# Changing a nanobody against a DUF4911 domain-containing protein

The target is a DUF4911 domain-containing protein from Candidatus Cloacimonadota.

Target sequence: MKFSIVDSESLADRTERFIIKVPRKELIYLGYILESFEGWCNYTTPNKNEPFLQVDVTPDYLDDFNKLIQALIDWNYEEI

Starting nanobody, numbered sequentially like the target: QVQLQESGGGLVQAGGSLRLSCAASGRTDSIKLVGWFRQAPGTEREFVAAIIWRDGYTYYADSVKGRFTISIDKAKNTVYLQMNSLKPEDTAVYYCAALTVTPTRDISNYWGQGTQVTVSS

Structure prediction before any mutation:
């Protein structure tokens, strides 16, 4: 599975919004992984024809989400 | 803390089959995701397949899709990789990995020592 965080933004309510680039055929798989961490984040596909997933993370779970992403990067092959 | 032990590797002719096992012990209730990786000499480690522990949802690298099947026996805390239609390109050391999350939200990766798979032409 290959993905990368391509953008992040702090919202007015301190929610951190991440944009993750992921191949379209893998969007459902990444979404299913994120759902298994109930309550950590909410995700949306802003345009289902594009390879992007929007993930909104509340302040209480931001550190946990970053650790999850780092652990999942260890499962991706290094991006060049 | 989780320990992973792979088994089932060996020598097989092209077109043959092998089944790898990954037995998990320790705090297996913390396991969220289990996967298989492989590494051939002179190459970088490559993702092969993964399964979500709770729901059994699977994901495969394109190079093995349709030939390999990952599965889980929760009663035995064991994950399998059924490898069919093996090719010389599948020759590698295969590693099992687990992503764990404790009730206190500690996230860790654990790896086995690997099992050699050799596919002869």
């Amino acid at each position: 599975m290959k993905f990368s965080i391509v953008d992040s933004e702090s919202l007015a309510d301190r929610t951190e919004r991440f944009i993750i680039k992921v191949p379209r055929k893998e969007l459902i798989y990444l979404g299913y992984i994120l759902e298994s961490f109930e309550g950590w984040c909410n995700y949306t596909t802003p345009n289902k024809n594009e390879p992007f997933l929007q993930v909104d993370v509340t302040p209480d779970y931001l550190d946990d989400f970053n650790k999850l992403i780092q652990a999942l990067i260890d499962w991706n092959y290094e991006e060049i | 803390q989780v320990q992973l032990q792979e088994s089932g590797g060996g020598l097989v002719q092209a077109g043959g089959s092998l089944r790898l096992s990954c037995a998990a012990s320790g705090r297996t209730d913390s396991i969220k995701l289990v996967g298989w990786f492989r590494q051939a000499p002179g190459t970088e480690r490559e993702f092969v397949a993964a399964i979500i522990w709770r729901d059994g949802y699977t994901y495969y690298a394109d190079s093995v899709k349709g030939r390999f099947t990952i599965s889980i026996d929760k009663a035995k805390n064991t994950v399998y990789l059924q490898m069919n239609s093996l090719k010389p390109e599948d020759t590698a050391v295969y590693y099992c990995a687990a992503l764990t999350v404790t009730p206190t939200r500690d996230i860790s990766n654990y790896w086995g020592q690997g099992t050699q798979v050799t596919v002869s032409s």

All structures and binding effects described here are computed, and none has been measured.

## L33F/L99P

The first mutant pairs L33F in CDR1 with L99P in CDR3, and its predicted effect is strongly negative. In the starting design, our reference for now, both leucines rest against target W75, and L99 also reaches target A71 and L72. The mutant cannot be placed reliably on the target. Phenylalanine adds bulk and proline constrains the backbone, so either could be responsible.

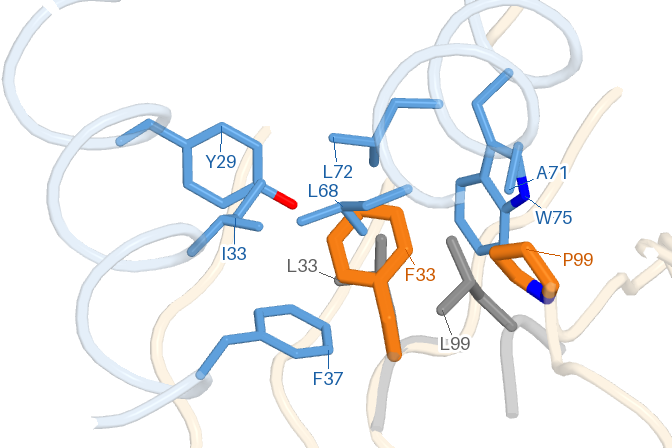
L33F/L99P laid onto the earlier pose, with old side chains gray, new ones orange and target residues, including A71, L72 and W75, blue. Each close-up shows one of several predicted models, with close polar atoms joined by dashes; the discussion ignores those that don't recur across predictions.

## N109G

With N109G in CDR3, the modelled interaction stays about the same. The asparagine hydrogen-bonds to target D74, W75 and the backbone of A71. Glycine makes no lasting contact, and binder L99 also loses A71. These bonds may contribute little overall, since polar groups must give up water to form them. The reference keeps N109.

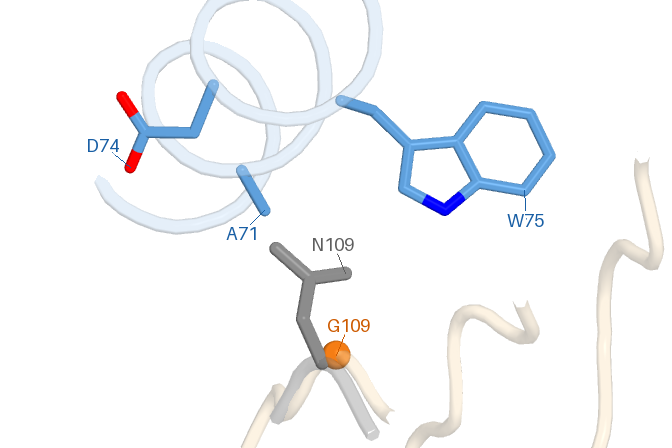
N109G beside target A71, D74 and W75.

## L99E/I107V

Combining L99E and I107V in CDR3 is predicted to destabilize the complex severely. In the reference, L99 lies against target A71, L72 and W75, and I107 against target W40, K67 and L68. No dependable pose emerges for the mutant. A charge in a hydrophobic patch is a more likely culprit than a slightly shorter side chain, but this pair cannot separate them.

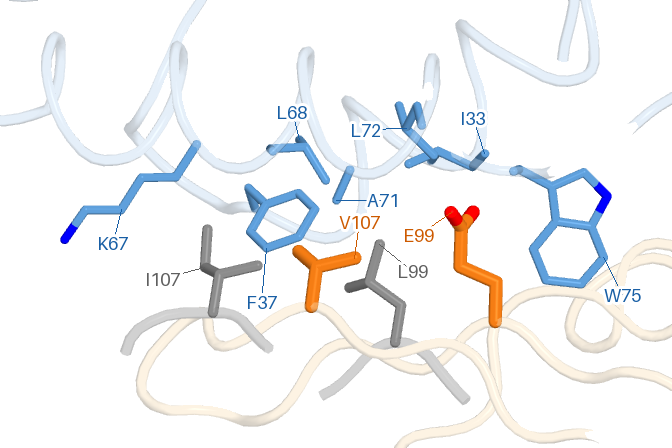
L99E/I107V with target K67, L68, A71, L72 and W75.

## K32V

The modelled interaction gets stronger with K32V in CDR1. Lysine hydrogen-bonds to the backbone of target S36 and leans on target F37, while valine keeps only the latter contact. Elsewhere, binder F47 gains target Y77 and binder A50 gains target Y29. A compact, nonpolar group probably suits the neighboring ring better than a long, charged one. This mutant becomes the reference.

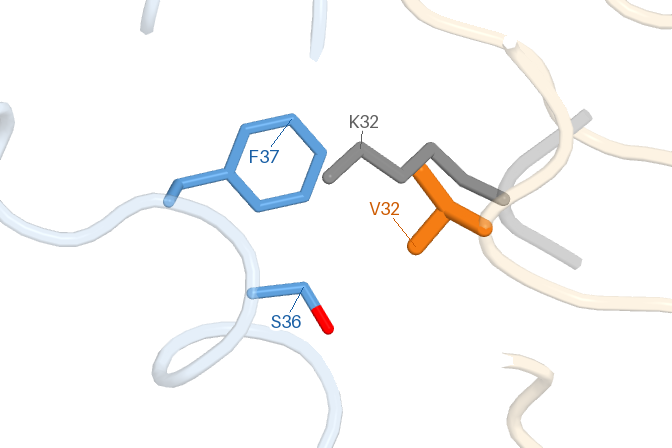
K32V next to target S36 and F37.

## R105I

R105I in CDR3 has a large negative predicted effect. Arginine forms a salt bridge with target D64, hydrogen-bonds to target Y61 and the backbone of D60, and lies against target W40. Isoleucine can supply neither the charge nor the side-chain hydrogen bonds, which may be why the mutant has no convincing pose.

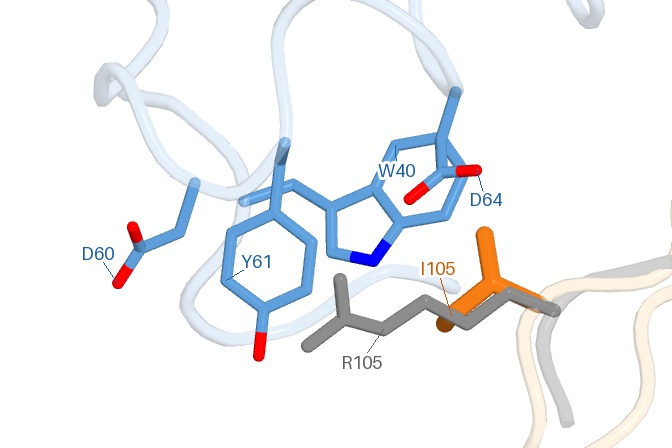
R105I among target W40, D60, Y61 and D64.

## Y57R

Y57R in CDR2 is predicted to destabilize the complex. Tyrosine covers target I28, Y29 and Y32. Arginine retains only Y32 but forms a salt bridge with target E35, and binder D55 no longer sits close to that like charge. The better electrostatics apparently fail to pay for the lost packing.

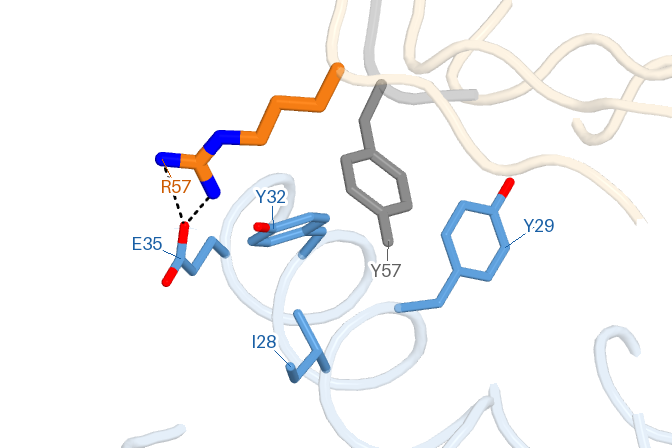
Y57R with target I28, Y29, Y32 and E35.

## L33M

For L33M in CDR1, the predicted effect is positive. Leucine touches target Y29 and W75 in the current reference, and methionine keeps both while adding target I33. Its longer, flexible side chain seems to fit this hydrophobic surface better, even though binder F47, I52 and L99 lose contact with target Y77, Y32 and A71, respectively. The reference now carries K32V/L33M.

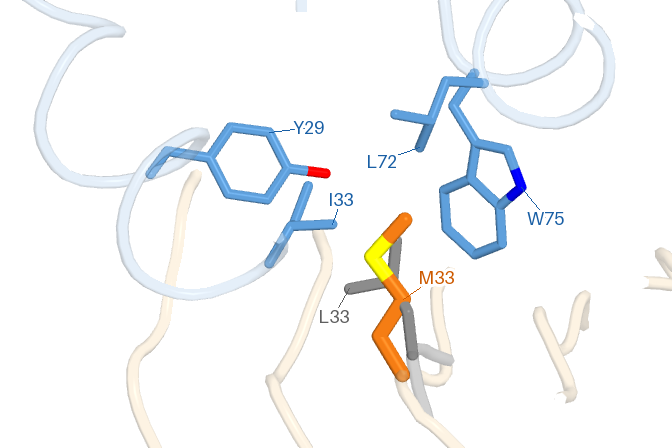
L33M among target Y29, I33, L72 and W75.

## Y57L/L99E

When Y57L in CDR2 accompanies L99E in CDR3, the modelled interaction gets much weaker. The changes replace the ring covering target I28, Y29 and Y32 and put a charge where leucine meets target W75. The resulting pose is too uncertain to interpret. Both mutants containing L99E have now behaved this way, which casts suspicion on the glutamate without isolating it.

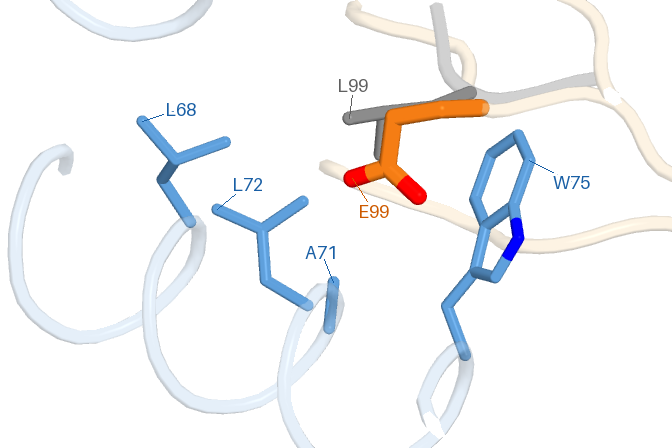
L99E near target L68, A71, L72 and W75.

## D55S/I107F

D55S in CDR2 together with I107F in CDR3 is predicted to destabilize the complex greatly. Serine removes a like charge near target E35 but only grazes target Y32, against which aspartate rests. Phenylalanine keeps the isoleucine's contacts with target W40, K67 and L68 and adds target F37 and A71.

Binder D106 gains a salt bridge to target K67, but binder R54 loses its hydrogen bond to the backbone of target E35, and binder M33 and V101 lose target Y29 and W40, respectively. The larger ring may displace its neighbors, although the serine could also be responsible.

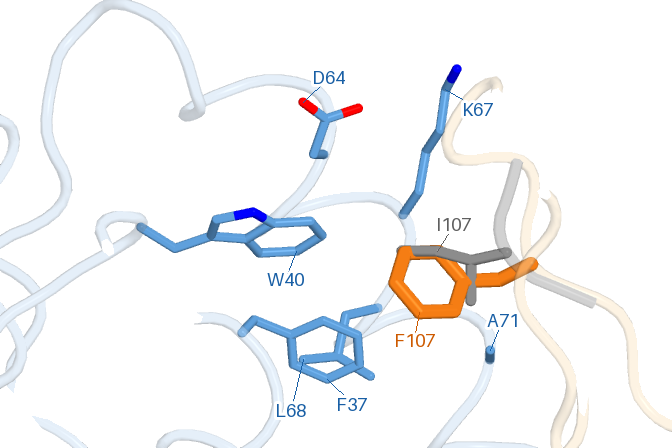
I107F with target F37, W40, K67, L68 and A71.

## Y57F

The predicted effect of Y57F in CDR2 is essentially neutral. Phenylalanine covers target I28, Y29 and Y32 just as tyrosine does, suggesting that the ring matters and the hydroxyl is dispensable. Y57 stays in the reference.

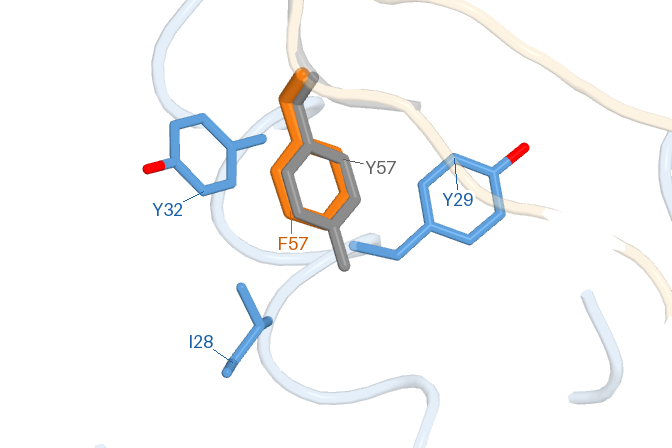
Y57F against target I28, Y29 and Y32.

## L99G

L99G in CDR3 makes the modelled interaction far weaker. Glycine removes the side chain that meets target W75, and no reliable pose remains. This single change shows that position 99 is sensitive in its own right. Together with the proline and glutamate mutants, it suggests a need for hydrophobic bulk that also supports the loop's shape.

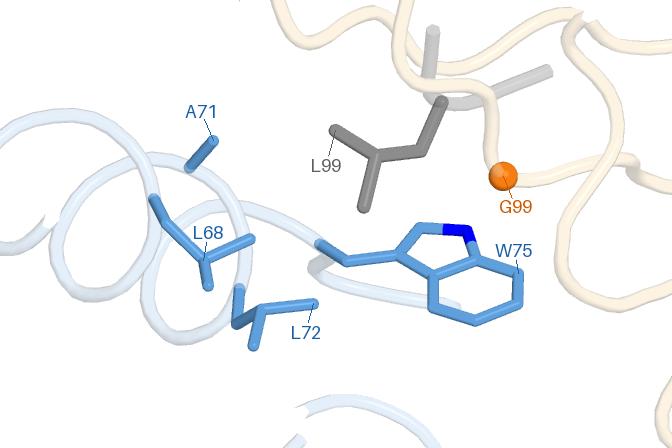
L99G beside target L68, A71, L72 and W75.

## Y57I

With Y57I in CDR2, the predicted effect is negative. Isoleucine still touches target Y29 and Y32 but misses I28. Nearby packing rearranges: binder A50 trades target Y29 for W75, while binder F47 and I52 regain target Y77 and Y32. Arginine at this position also misses target I28, so the reach of a flat ring appears to matter more than hydrophobicity alone.

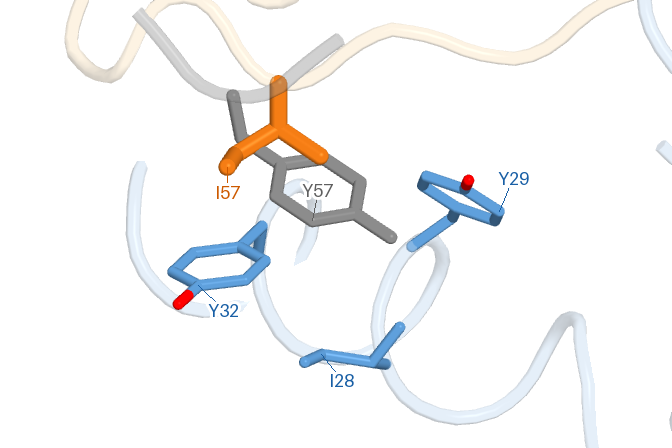
Y57I with target I28, Y29 and Y32.

## D55Q

The modelled interaction gets weaker with D55Q in CDR2. Aspartate rests on target Y32, uncomfortably near target E35. Glutamine removes that repulsion but merely brushes target Y32, E35 and S36. As in the D55S/I107F mutant, binder R54 loses its hydrogen bond to the target backbone, and here binder Y57 also slips off target I28 and Y29. The aspartate may help hold CDR2 in shape.

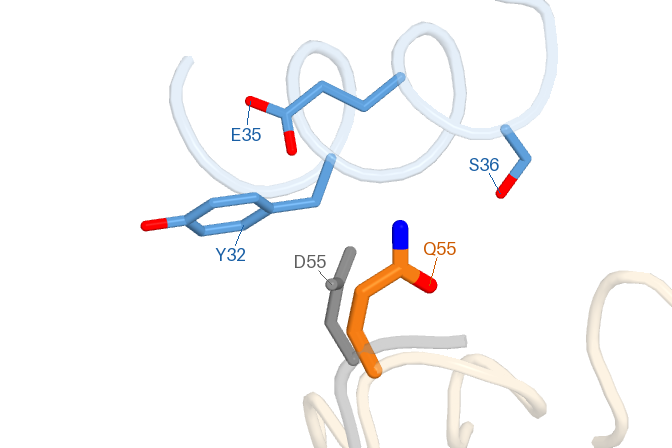
D55Q near target Y32, E35 and S36.

## V34F

V34F in CDR1 is predicted neither to stabilize nor to destabilize the complex appreciably. Both valine and phenylalanine make only glancing contact with target W75, so the extra bulk finds little to do. Binder I52 gains target Y32 while binder M33 loses target Y29. The reference keeps V34.

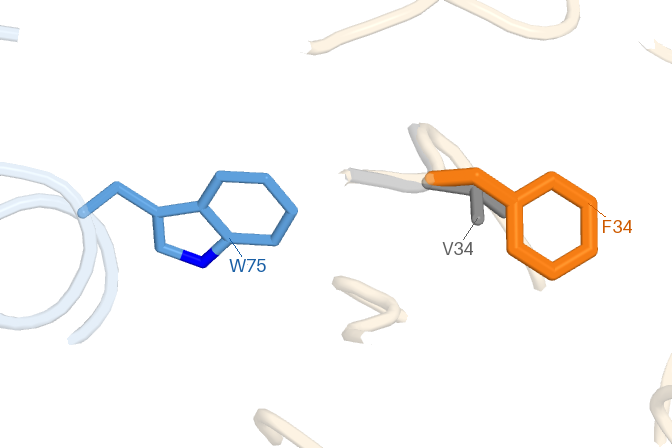
V34F near target W75.

## V101G/I107V

The CDR3 pair V101G/I107V is predicted to stabilize the complex. Glycine nearly gives up the contacts V101 makes with target F37 and W40, while V107 keeps those of I107 with target W40, K67 and L68. Binder R105 loses target W40, but binder L99, T102 and N109 gain packing against target L68, F37 and A71, respectively.

Smaller side chains may let the loop settle differently, though neither change can be credited alone. The result also points to L99E as the main problem in L99E/I107V. Both new changes join the reference.

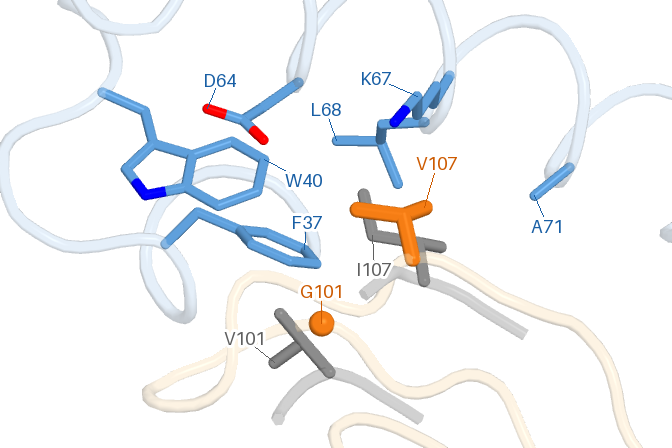
V101G/I107V with target F37, W40, K67 and L68.

## T104D

T104D in CDR3 leaves the modelled interaction about as strong as before. Neither threonine nor aspartate holds a contact with the target, which probably explains why the charge is tolerated. Binder R105 regains target W40 with no evident benefit, and the change is not kept.

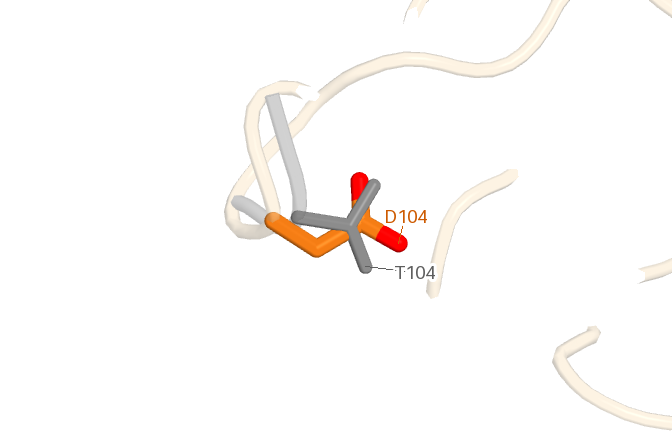
T104D, with no target residue close enough to be drawn.

## R105F

For R105F in CDR3, the predicted effect is strongly negative. Phenylalanine lies against target F37, W40 and Y61, but gives up arginine's salt bridge to target D64 and hydrogen bond to the backbone of target D60. Binder T102 and V107 gain contacts, and binder I52 shifts from target I33 to Y32. With isoleucine also faring badly here, packing seems unable to replace the arginine's polar interactions.

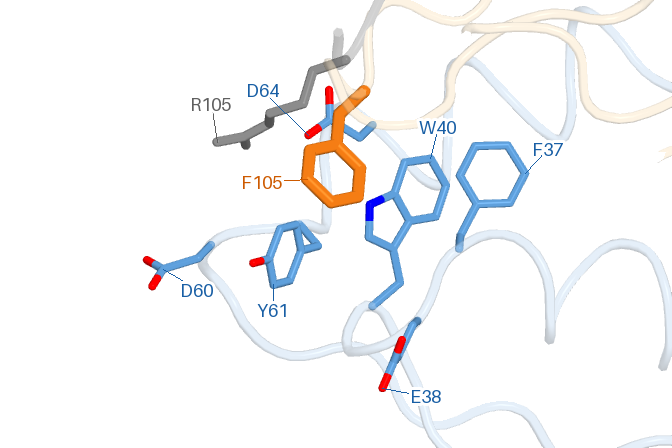
R105F among target F37, W40, D60, Y61 and D64.

## The resulting design and what the target wants

The best design is K32V/L33M/V101G/I107V. It has a confidently predicted interface, and its modelled interaction is much stronger than that of the starting nanobody.

Final sequence: QVQLQESGGGLVQAGGSLRLSCAASGRTDSIVMVGWFRQAPGTEREFVAAIIWRDGYTYYADSVKGRFTISIDKAKNTVYLQMNSLKPEDTAVYYCAALTGTPTRDVSNYWGQGTQVTVSS

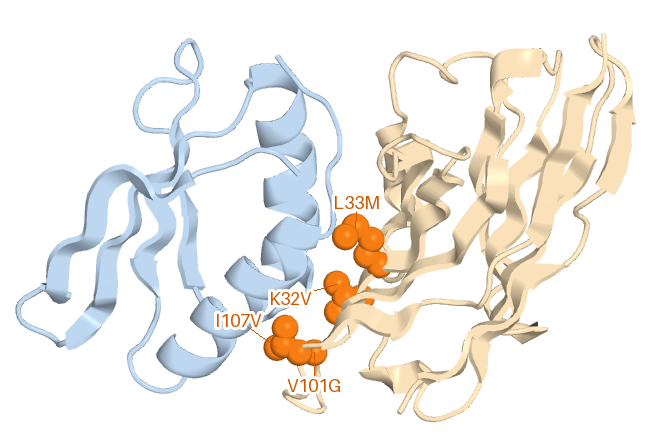
The final complex, with the target pale blue, the binder pale orange and side chains that differ from the start as orange spheres.

The predictions favor a binder that covers the target's hydrophobic surface with well-fitted side chains. They favor leucine at binder position 99 against target L68 and W75, methionine at 33 across target Y29, I33 and W75, and valine at 32 beside target F37. Binder position 57 does best with tyrosine or phenylalanine spanning target I28, Y29 and Y32. In CDR3, the small G101 and V107 are favored as a pair, with V107 meeting target W40, K67 and L68.

Among polar residues, the predictions favor keeping binder R105 for target D64 and the backbone of D60, and binder D55 despite its proximity to target E35. Binder D62 forms a salt bridge with target K25, but its importance is untested. The changes tried at binder positions 34, 104 and 109 make little difference.

The predictions argue against stripping the side chain from binder position 99, replacing the ring at 57 with a nonaromatic group, or putting a hydrophobic residue at 105. Proline or glutamate at 99 and phenylalanine at 107 also look risky, although each appears only alongside another change.